Client: My target is a transketolase-like TK C-terminal-containing protein from Gammaproteobacteria, possibly one domain of it: GVERQDGPTALILSRQNLAQQERTAEQLANVARGGYVLKDCAGQPELIFIATGSEVELAVAAWDKLTAESVKARVVSMPSTDAFDKQDAAYRESVLPKAVTARVAVEAGIA

My starting binder is an antibody Fv: VH: QVQLVQSGAEVKKPGASVKVSCKAFGYTSDFYIFHWVRQAPGQGLEWVGWILRYIRRANYAQKFQGRVTMTRDTSISTAYMELSRLRSDDTAVYYCAREEIFTDDQFIWGQGTMVTVSS VL: DIQMTQSPSSVSASVGDRVTIACRASESVSYYLNWYQQRPGKAPQLLIYAGTRLQSGVPSRFSGSGSGTDFTLTINSLQPEDFATYYCQQLYFPPHTFGGGTKLEIK

The predicted pose of the binder on its target:
């Protein structure tokens, strides 16, 4: 028979009309924590991009560019700062280590 | 609209150093790369390197490694390129160019700085 | 280093002509390629980014095509202000090398 595609996954893809970042099942489970690592580097990052919604594509593009230049960068997807702030300290530190102070909230707006 | 204004022409003797500045006016995005590109008289464009504005991180073409230092002062929106142990074949117009990290469509050039190296 | 080869090195053409300029990379640069116009005595200016995308304010007679290793800049119906030198540059991997340039001269 014909399989119908409806529900959250199909809706999410249709709302992000740009080059999309594949998400793992593990990362989808982490969305409920309010913030999670989407892209990473070996070792400690020099820079962390923090993004939500449509800005995630911009952060991943910047990550690709900087990674090609051998700059260690991380992308953190942050759907809910409130939920993230309620996570335990070990988790918050693993996502946004205090030692990495160069943190950029990515905004797609005016540009 | 962004405008890049570079420091004035320099005449140097072999063995000296030169420091060229590039100040950005107008739009104040926090995320861009300053590229440095040079052009010897009658020749094409040659990439020297870049510096990332947000963190102190630079990348230089191998032929300039050890002689070039790129820095920036974010408080006055200015990038610098210093080239040491100058030789006559370093005579060129030195351009800065600003690239937005999130898009490549805003690649804006300074007017150029002539550096002449002669004995 | 990724070598960028432009051809021709010069071309002579008349107002109204169609001109194509080629840029070949020694290895794939995906679409990370810009085209610049440089008028005599002036700084370069961006025409095309990401291989095919027209910079804001650039006339539609300019177009870019290609990806990977082979790229083309096309100028349809040349105007007097188009007589300049054109450069490609890859932005895929440092050093971000330029092509040797193509000088477009009035015939």
């Amino acid at each position: 028979g014909v399989e119908r595609q409806d529900g959250p996954t199909a809706l999410i893809l249709s709302r992000q009309n740009l080059a999309q970042q594949e998400r793992t099942a593990e990362q989808l489970a982490n969305v409920a924590r309010g913030g999670y690592v989407l892209k990473d580097c070996a070792g400690q990052p020099e820079l962390i991009f923090i993004a939500t919604g449509s800005e995630v594509e911009l952060a991943v593009a910047a990550w690709d560019k900087l990674t090609a230049e051998s700059v260690k960068a991380r992308v953190v997807s942050m759907p809910s700062t409130d939920a993230f702030d309620k996570q335990d300290a070990a988790y918050r530190e693993s996502v946004l280590p205090k030692a990495v102070t160069a943190r950029v909230a990515v905004e797609a707006g005016i540009a | 609209q962004v405008q890049l204004v570079q420091s004035g022409a320099e005449v140097k003797k072999p063995g000296a150093s030169v420091k060229v500045s590039c100040k950005a006016f107008g739009y104040t995005s926090d995320f861009y790369i300053f590229h440095w590109v040079r052009q010897a008289p009658g020749q094409g464009l040659e990439w020297v390197g870049w510096i990332l504005r947000y963190i102190r991180r630079a990348n230089y073409a191998q032929k300039f490694q050890g002689r070039v230092t790129m820095t920036r002062d974010t408080s006055i929106s200015t990038a610098y390129m210093e080239l040491s142990r100058l030789r006559s074949d370093d005579t060129a117009v030195y351009y800065c160019a600003r690239e937005e990290i999130f898009t490549d469509d805003q690649f804006i050039w300074g007017q150029g700085t002539m550096v002449t190296v002669s004995s | 280093d990724i070598q960028m080869t432009q051809s021709p090195s010069s071309v002579s053409a008349s107002v109204g002509d169609r001109v194509t300029i080629a840029c070949r990379a020694s290895e794939s640069v995906s679409y990370y390629l810009n085209w610049y116009q440089q008028r005599p005595g002036k700084a370069p200016q961006l025409l095309i980014y990401a291989g095919t995308r027209l910079q804001s304010g650039v006339p539609s007679r300019f177009s870019g095509s290609g990806s990977g290793t082979d790229f083309t800049l096309t100028i349809n119906s040349l105007q007097p202000e188009d007589f300049a030198t054109y450069y490609c540059q890859q932005l895929y991997f440092p050093p971000h090398t330029f092509g040797g340039g193509t000088k477009l001269e009035i015939k």

What does the site look like?

Consultant: Every structure and binding outcome here is a computational prediction, with nothing measured. Numbering is sequential along each chain. Binder residues are marked heavy or light, and unmarked ones are the target's.

Target strand residues L47, F49 and V104, with nearby L58, A62 and V106, form a hydrophobic patch under heavy F31, Y54 and F102. An adjacent helix presents K65 to heavy E99, and E69 to heavy W50, heavy N59 and light H96. Loop residue E46 pairs with heavy R57.

Client: Does binding survive heavy L to N at position 52 and N to D at position 59?

Consultant: No, it is predicted to weaken sharply, with no reliable pose. Heavy L52 grazes L66, and heavy N59 hydrogen-bonds to E69. An aspartate there may repel that glutamate.

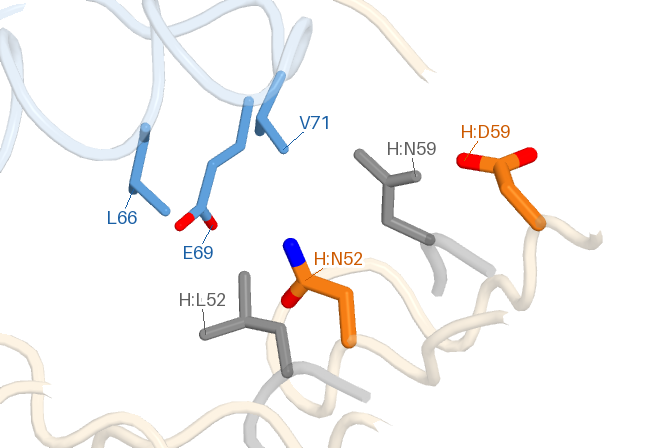
Heavy L52 to N and N59 to D near target L66, E69 and V71, with old side chains gray, new ones orange and target residues blue. Only one of the repeated predictions is pictured each time, with dashes for its possible hydrogen bonds; the discussion ignores those that don't recur across predictions.

Client: Is the version with heavy Y to E at position 54 and R to F at position 57 a better binder than the running best?

Consultant: No, it is predicted to be poorer, and its placement is uncertain. Heavy Y54 covers L47, A102 and V104, where a charge probably fits badly. Phenylalanine also cannot supply heavy R57's salt bridge to E46.

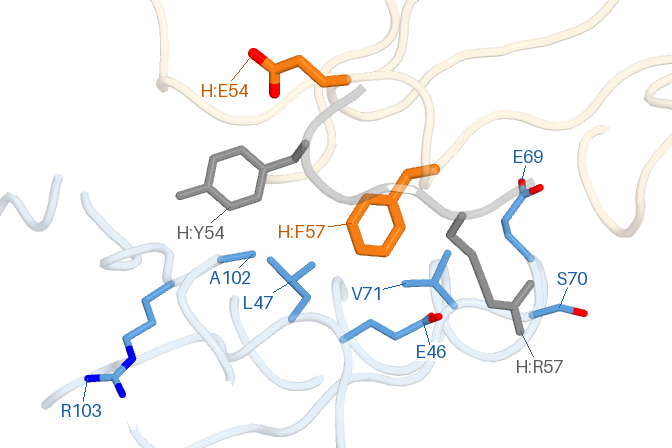
Heavy Y54 to E and R57 to F near target E46, L47, S70 and R103.

Client: Where does a variant land with heavy F to W at position 31, L to V at 52, I to T at 55 and D to I at 104?

Consultant: Far below the running best, by prediction. Heavy F31 and I55 both rest against L47, heavy L52 skims L66, and heavy D104 has no stable contact. Hydrophobic fit may suffer, but without a dependable pose the cause stays open.

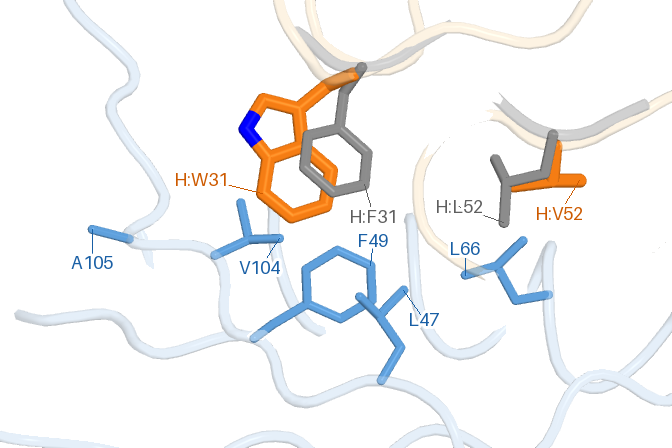
Heavy F31 to W and L52 to V, overlaid on the earlier pose, near target L47, F49 and L66.

Client: Does binding survive heavy Y to Q at position 54 and light H to K at position 96?

Consultant: Yes, it is predicted to hold about level, so the start remains the running best. In a shifted pose, glutamine loses most of the tyrosine's packing and its bond to the R103 backbone. Lysine turns a hydrogen bond with E69 into a salt bridge, which may compensate.

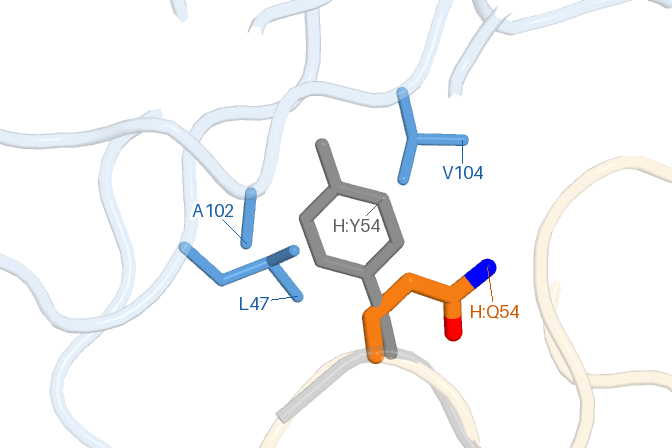
Heavy Y54 to Q near target L47, A102 and V104, with the old binder overlaid on the new pose.

Client: Do light S to R at position 30 and Y to F at position 32 make a better binder?

Consultant: Yes, a better one by prediction, and both carry forward. Neither old CDR-L1 residue holds a steady contact. With the pose shifted, light R30 forms a salt bridge with D64 and light F32 lies against D64 and K65. Engaging more of the helix probably helps.

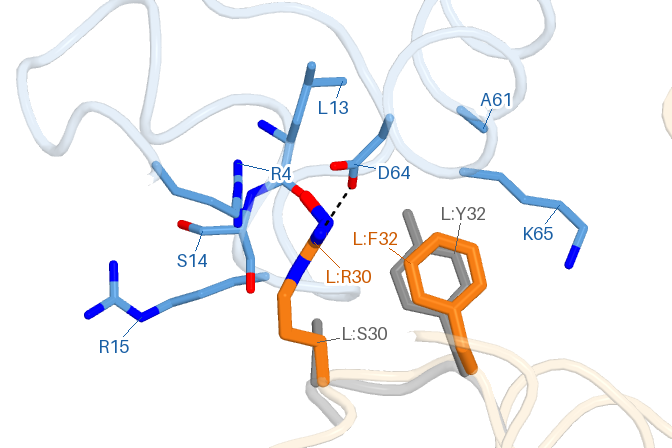
Light S30 to R and Y32 to F near target D64 and K65, with the old binder overlaid on the new pose.

Client: Where does heavy A to T at position 58 land relative to the running best?

Consultant: On par in the predictions, and it is not kept. Neither side chain steadily engages the target.

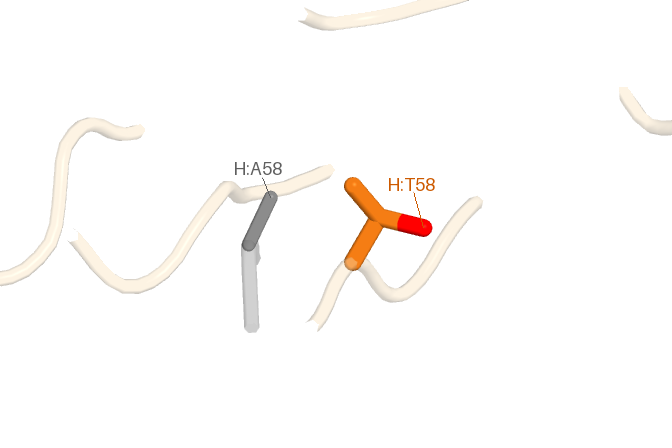
Heavy A58 to T, with no target residue close enough to draw.

Client: Does binding survive heavy R to V at position 57, with light R to S at 30, Y to S at 31 and H to R at 96?

Consultant: No, predicted binding falls steeply, leaving no trustworthy pose. The arginines that pair with E46 and D64 both disappear, a plausible cause, though light H96's contact with E69 is altered too.

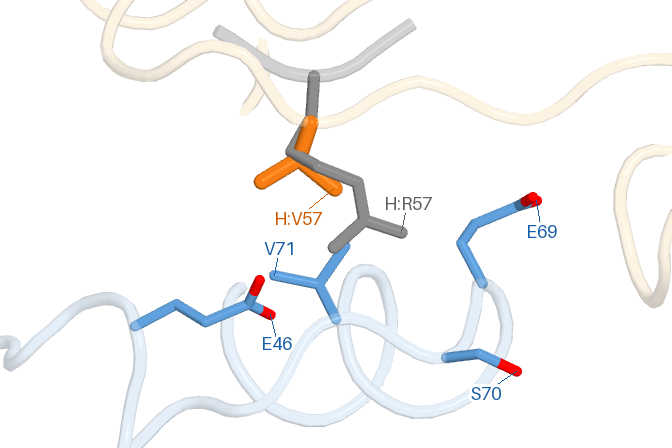
Heavy R57 to V near target E46, S70 and V71.

Client: Is the version with heavy I to F at position 33 a better binder?

Consultant: Yes, it is predicted to be better, and becomes the running best. Isoleucine only brushes K65, whereas the ring packs against K65, L66 and E69. This lone replacement earns the credit, probably because even charged side chains have hydrocarbon stems that a ring can cover.

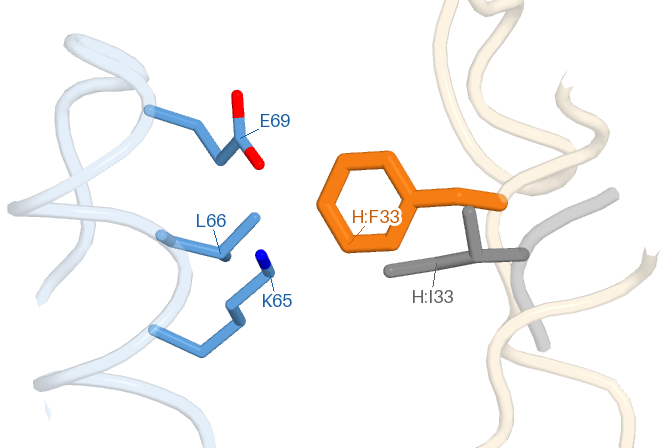
Heavy I33 to F near target K65, L66 and E69.

Client: Where does a variant land with heavy W to H at position 50 and Y to V at 54, plus light F to Y at 32 and Y to V at 92?

Consultant: Below the running best, as modelled, in a shifted pose. Heavy H50 keeps the E69 hydrogen bond but loses packing on E69 and V71, and heavy V54 gives up A102 and R103. Light Y32 trades helix packing for a bond to D64, and light V92 scarcely reaches A68. Thinner packing overall is the likely cost.

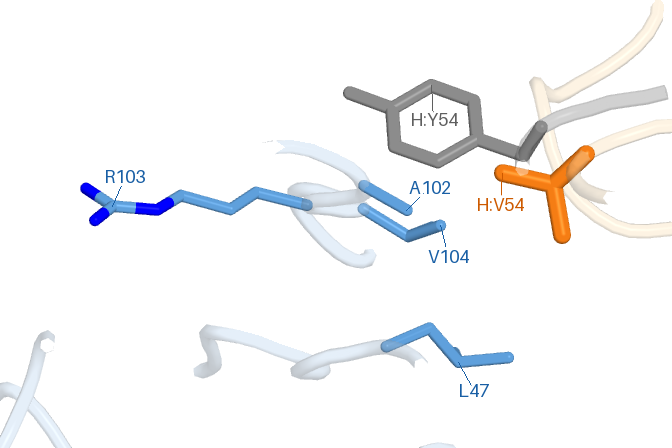
Heavy Y54 to V near target L47, A102, R103 and V104.

Client: Does binding survive heavy L to H at position 52, I to L at 55 and R to S at 57, plus light F to R at 32?

Consultant: No, it is predicted to weaken greatly, and no clear pose emerges. Serine cannot replace heavy R57's salt bridge to E46, and arginine in place of light F32 may be repelled by K65.

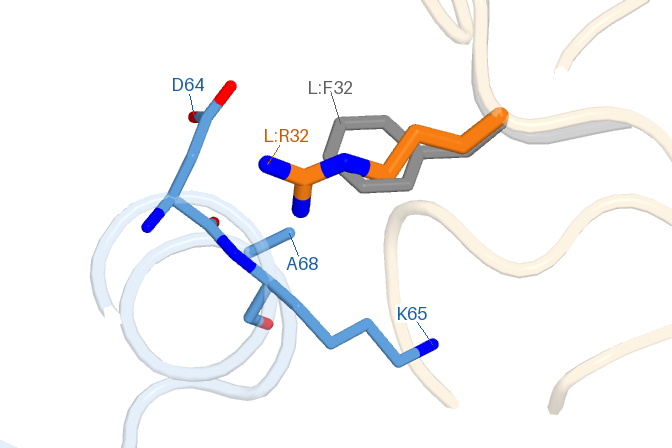
Light F32 to R, overlaid on the earlier pose, near target D64, K65 and A68.

Client: Do heavy F to M at position 102 and light Y to W at position 92 make a better binder?

Consultant: No, a poorer one by prediction. Methionine keeps F49, A62 and V106 but loses L58, while tryptophan still meets A68. The pose shifts, separating heavy F33 from E69 and breaking light Y31's bond to D64, which may matter more than the local changes.

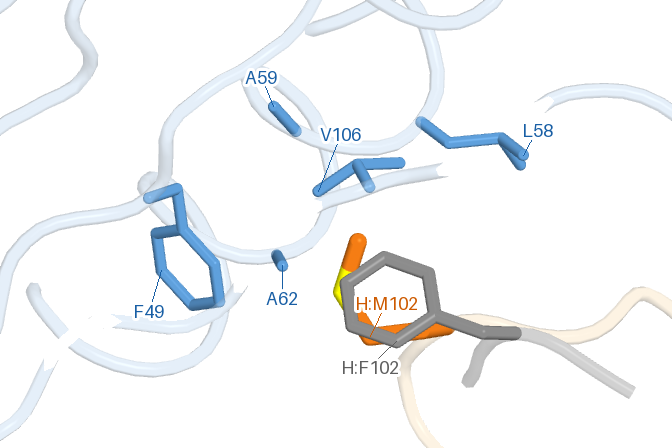
Heavy F102 to M near target F49, L58, A62 and V106, with the old binder overlaid on the new pose.

Client: Where does light P to L at position 94 land?

Consultant: On par, by prediction, so the running best stands. Both residues only graze E69. Heavy N59 gains a bond to the E69 backbone while light L91's backbone loses one to K65, perhaps an even trade.

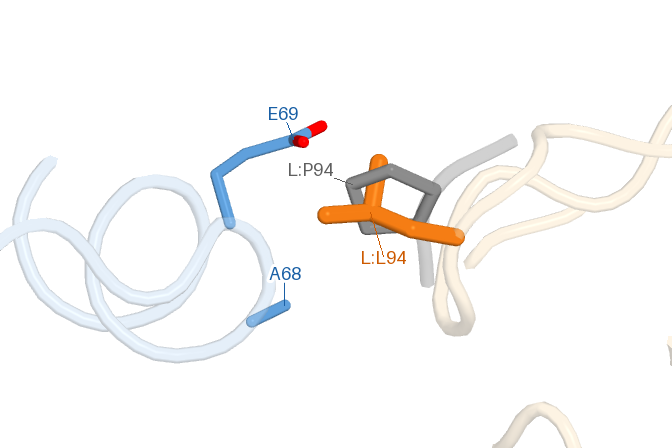
Light P94 to L near target A68 and E69.

Client: Does binding survive heavy F to L at position 31, F to V at 34 and F to L at 102, with light P to L at 94?

Consultant: Yes, and it is predicted to improve, so all four carry forward. Heavy L31 and L102 keep F49 while releasing L66 and L58 respectively. Heavy V34 makes no steady contact, and light L94 very little. Elsewhere, heavy L52 reaches V71, heavy N59 bonds to the E69 backbone, and heavy E100's backbone bonds to K65. Smaller side chains may let the loops settle better, but no single replacement can be credited.

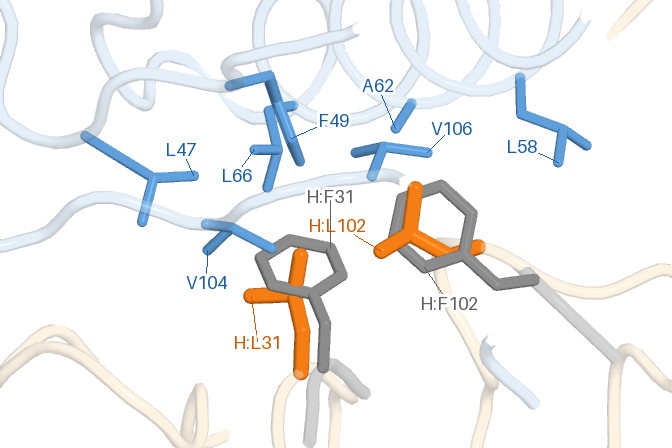
Heavy F31 to L and F102 to L near target F49, L58, A62, L66 and V106.

Client: Is the version with heavy W to V at position 50 and light Y to V at position 92 a better binder?

Consultant: No, it is expected to be poorer. Heavy V50 loses the tryptophan's E69 hydrogen bond and its packing on E69 and V71, and heavy E99's salt bridge to K65 also goes. These losses probably outweigh light V92's looser contact with A68.

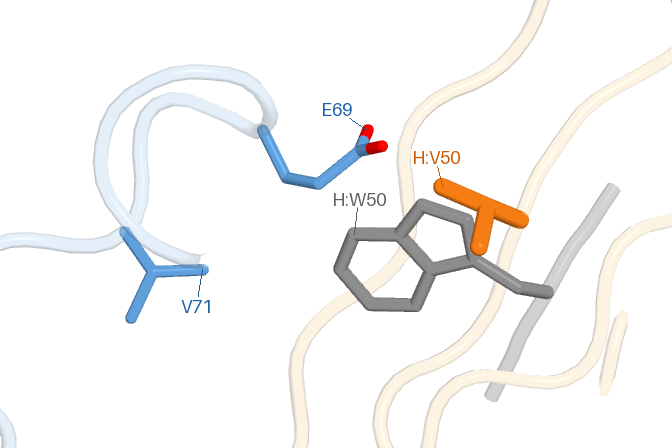
Heavy W50 to V near target E69 and V71.

Client: Where does a variant land with light L to H at position 91 and Y to G at position 92?

Consultant: Above the running best in the predictions, and both are kept. Histidine, like leucine, only skims A68 and E69. Glycine gives up packing on A68, while light L94 now settles against E69. The contacts do not readily explain the gain, though glycine may let CDR-L3 bend more favorably.

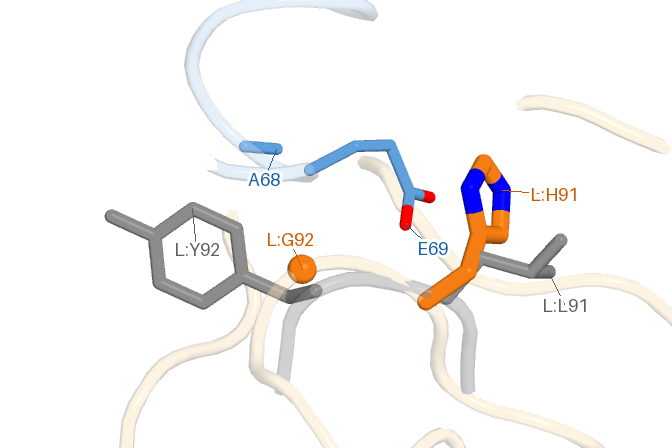
Light L91 to H and Y92 to G near target A68 and E69.

Client: Does binding survive heavy E to Q at position 100 and L to V at 102, plus light H to K at 91 and G to I at 92?

Consultant: No, modelled binding weakens. Heavy Q100 keeps the backbone bond to K65, but the shorter heavy V102 misses A62. Both light replacements stay marginal to the interface, while light L94 loses its packing on E69. Either loss could contribute.

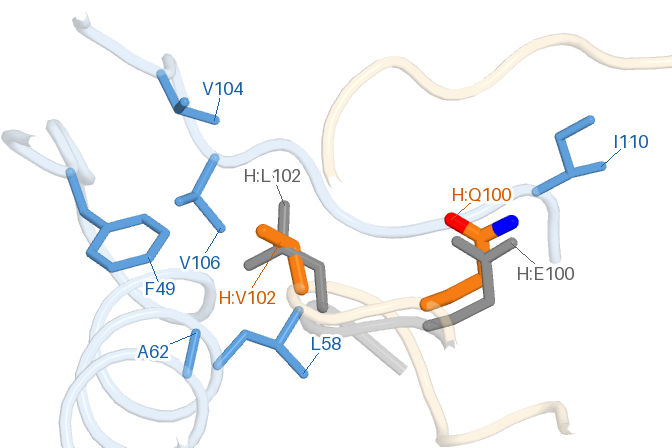
Heavy L102 to V and E100 to Q near target F49, A62 and V106.

Client: Do heavy R to K at position 57 and T to D at position 103 make a better binder?

Consultant: No, the two designs are predicted to be on par, and neither replacement is kept. Lysine preserves the E46 salt bridge and the bond to the S70 backbone, suggesting that either positive side chain serves. Heavy D103 loses only a faint touch on I110.

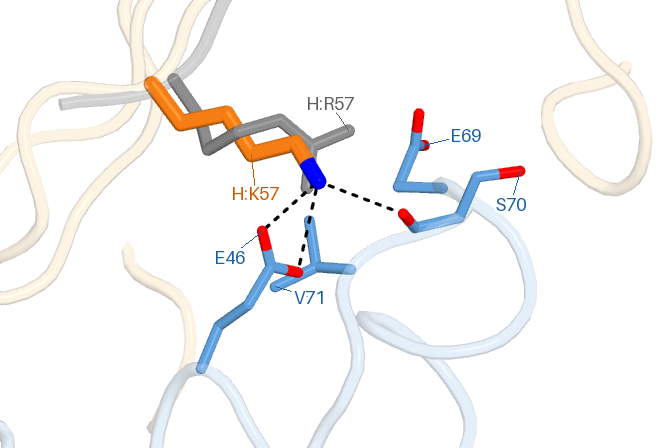
Heavy R57 to K near target E46, S70 and V71.

Client: Which design is best overall?

Consultant: The variant that adds light H91 and G92, predicted to bind far better than the start. It also carries heavy L31, F33, V34 and L102, and light R30, F32 and L94: VH: QVQLVQSGAEVKKPGASVKVSCKAFGYTSDLYFVHWVRQAPGQGLEWVGWILRYIRRANYAQKFQGRVTMTRDTSISTAYMELSRLRSDDTAVYYCAREEILTDDQFIWGQGTMVTVSS VL: DIQMTQSPSSVSASVGDRVTIACRASESVRYFLNWYQQRPGKAPQLLIYAGTRLQSGVPSRFSGSGSGTDFTLTINSLQPEDFATYYCQQHGFLPHTFGGGTKLEIK

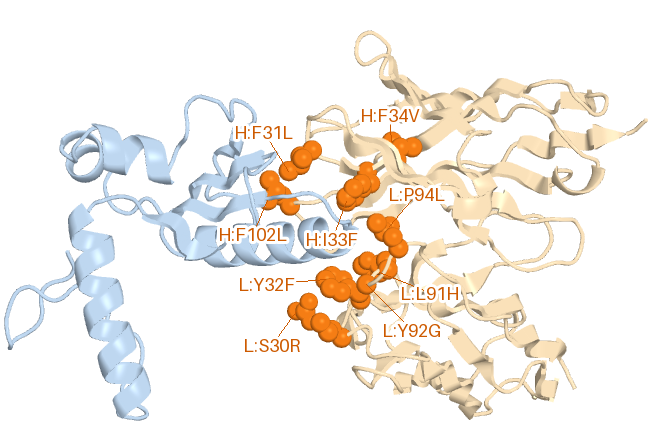
The final complex, with the target pale blue, the binder pale orange and side chains that differ from the start as orange spheres.

Client: What does this target want from a binder?

Consultant: The predictions favor covering its charged helix with both rings and polar partners. Heavy F33, the one gain traced to a single replacement, packs there alongside heavy W50 and light F32. Light R30 pairs with D64 and heavy E99 with K65, while heavy W50 and light H96 hydrogen-bond to E69.

On the hydrophobic patch they favor leucines at heavy 31 and 102, with heavy Y54 over L47 and V104. Beside E46, they favor arginine or lysine at heavy 57. Light 92 needs no bulk.

They disfavor shrinking heavy W50, removing the charge at heavy 57, replacing heavy L52, or placing acids at heavy 54 or 59. Those warnings are tentative, because each comes from variants with several replacements.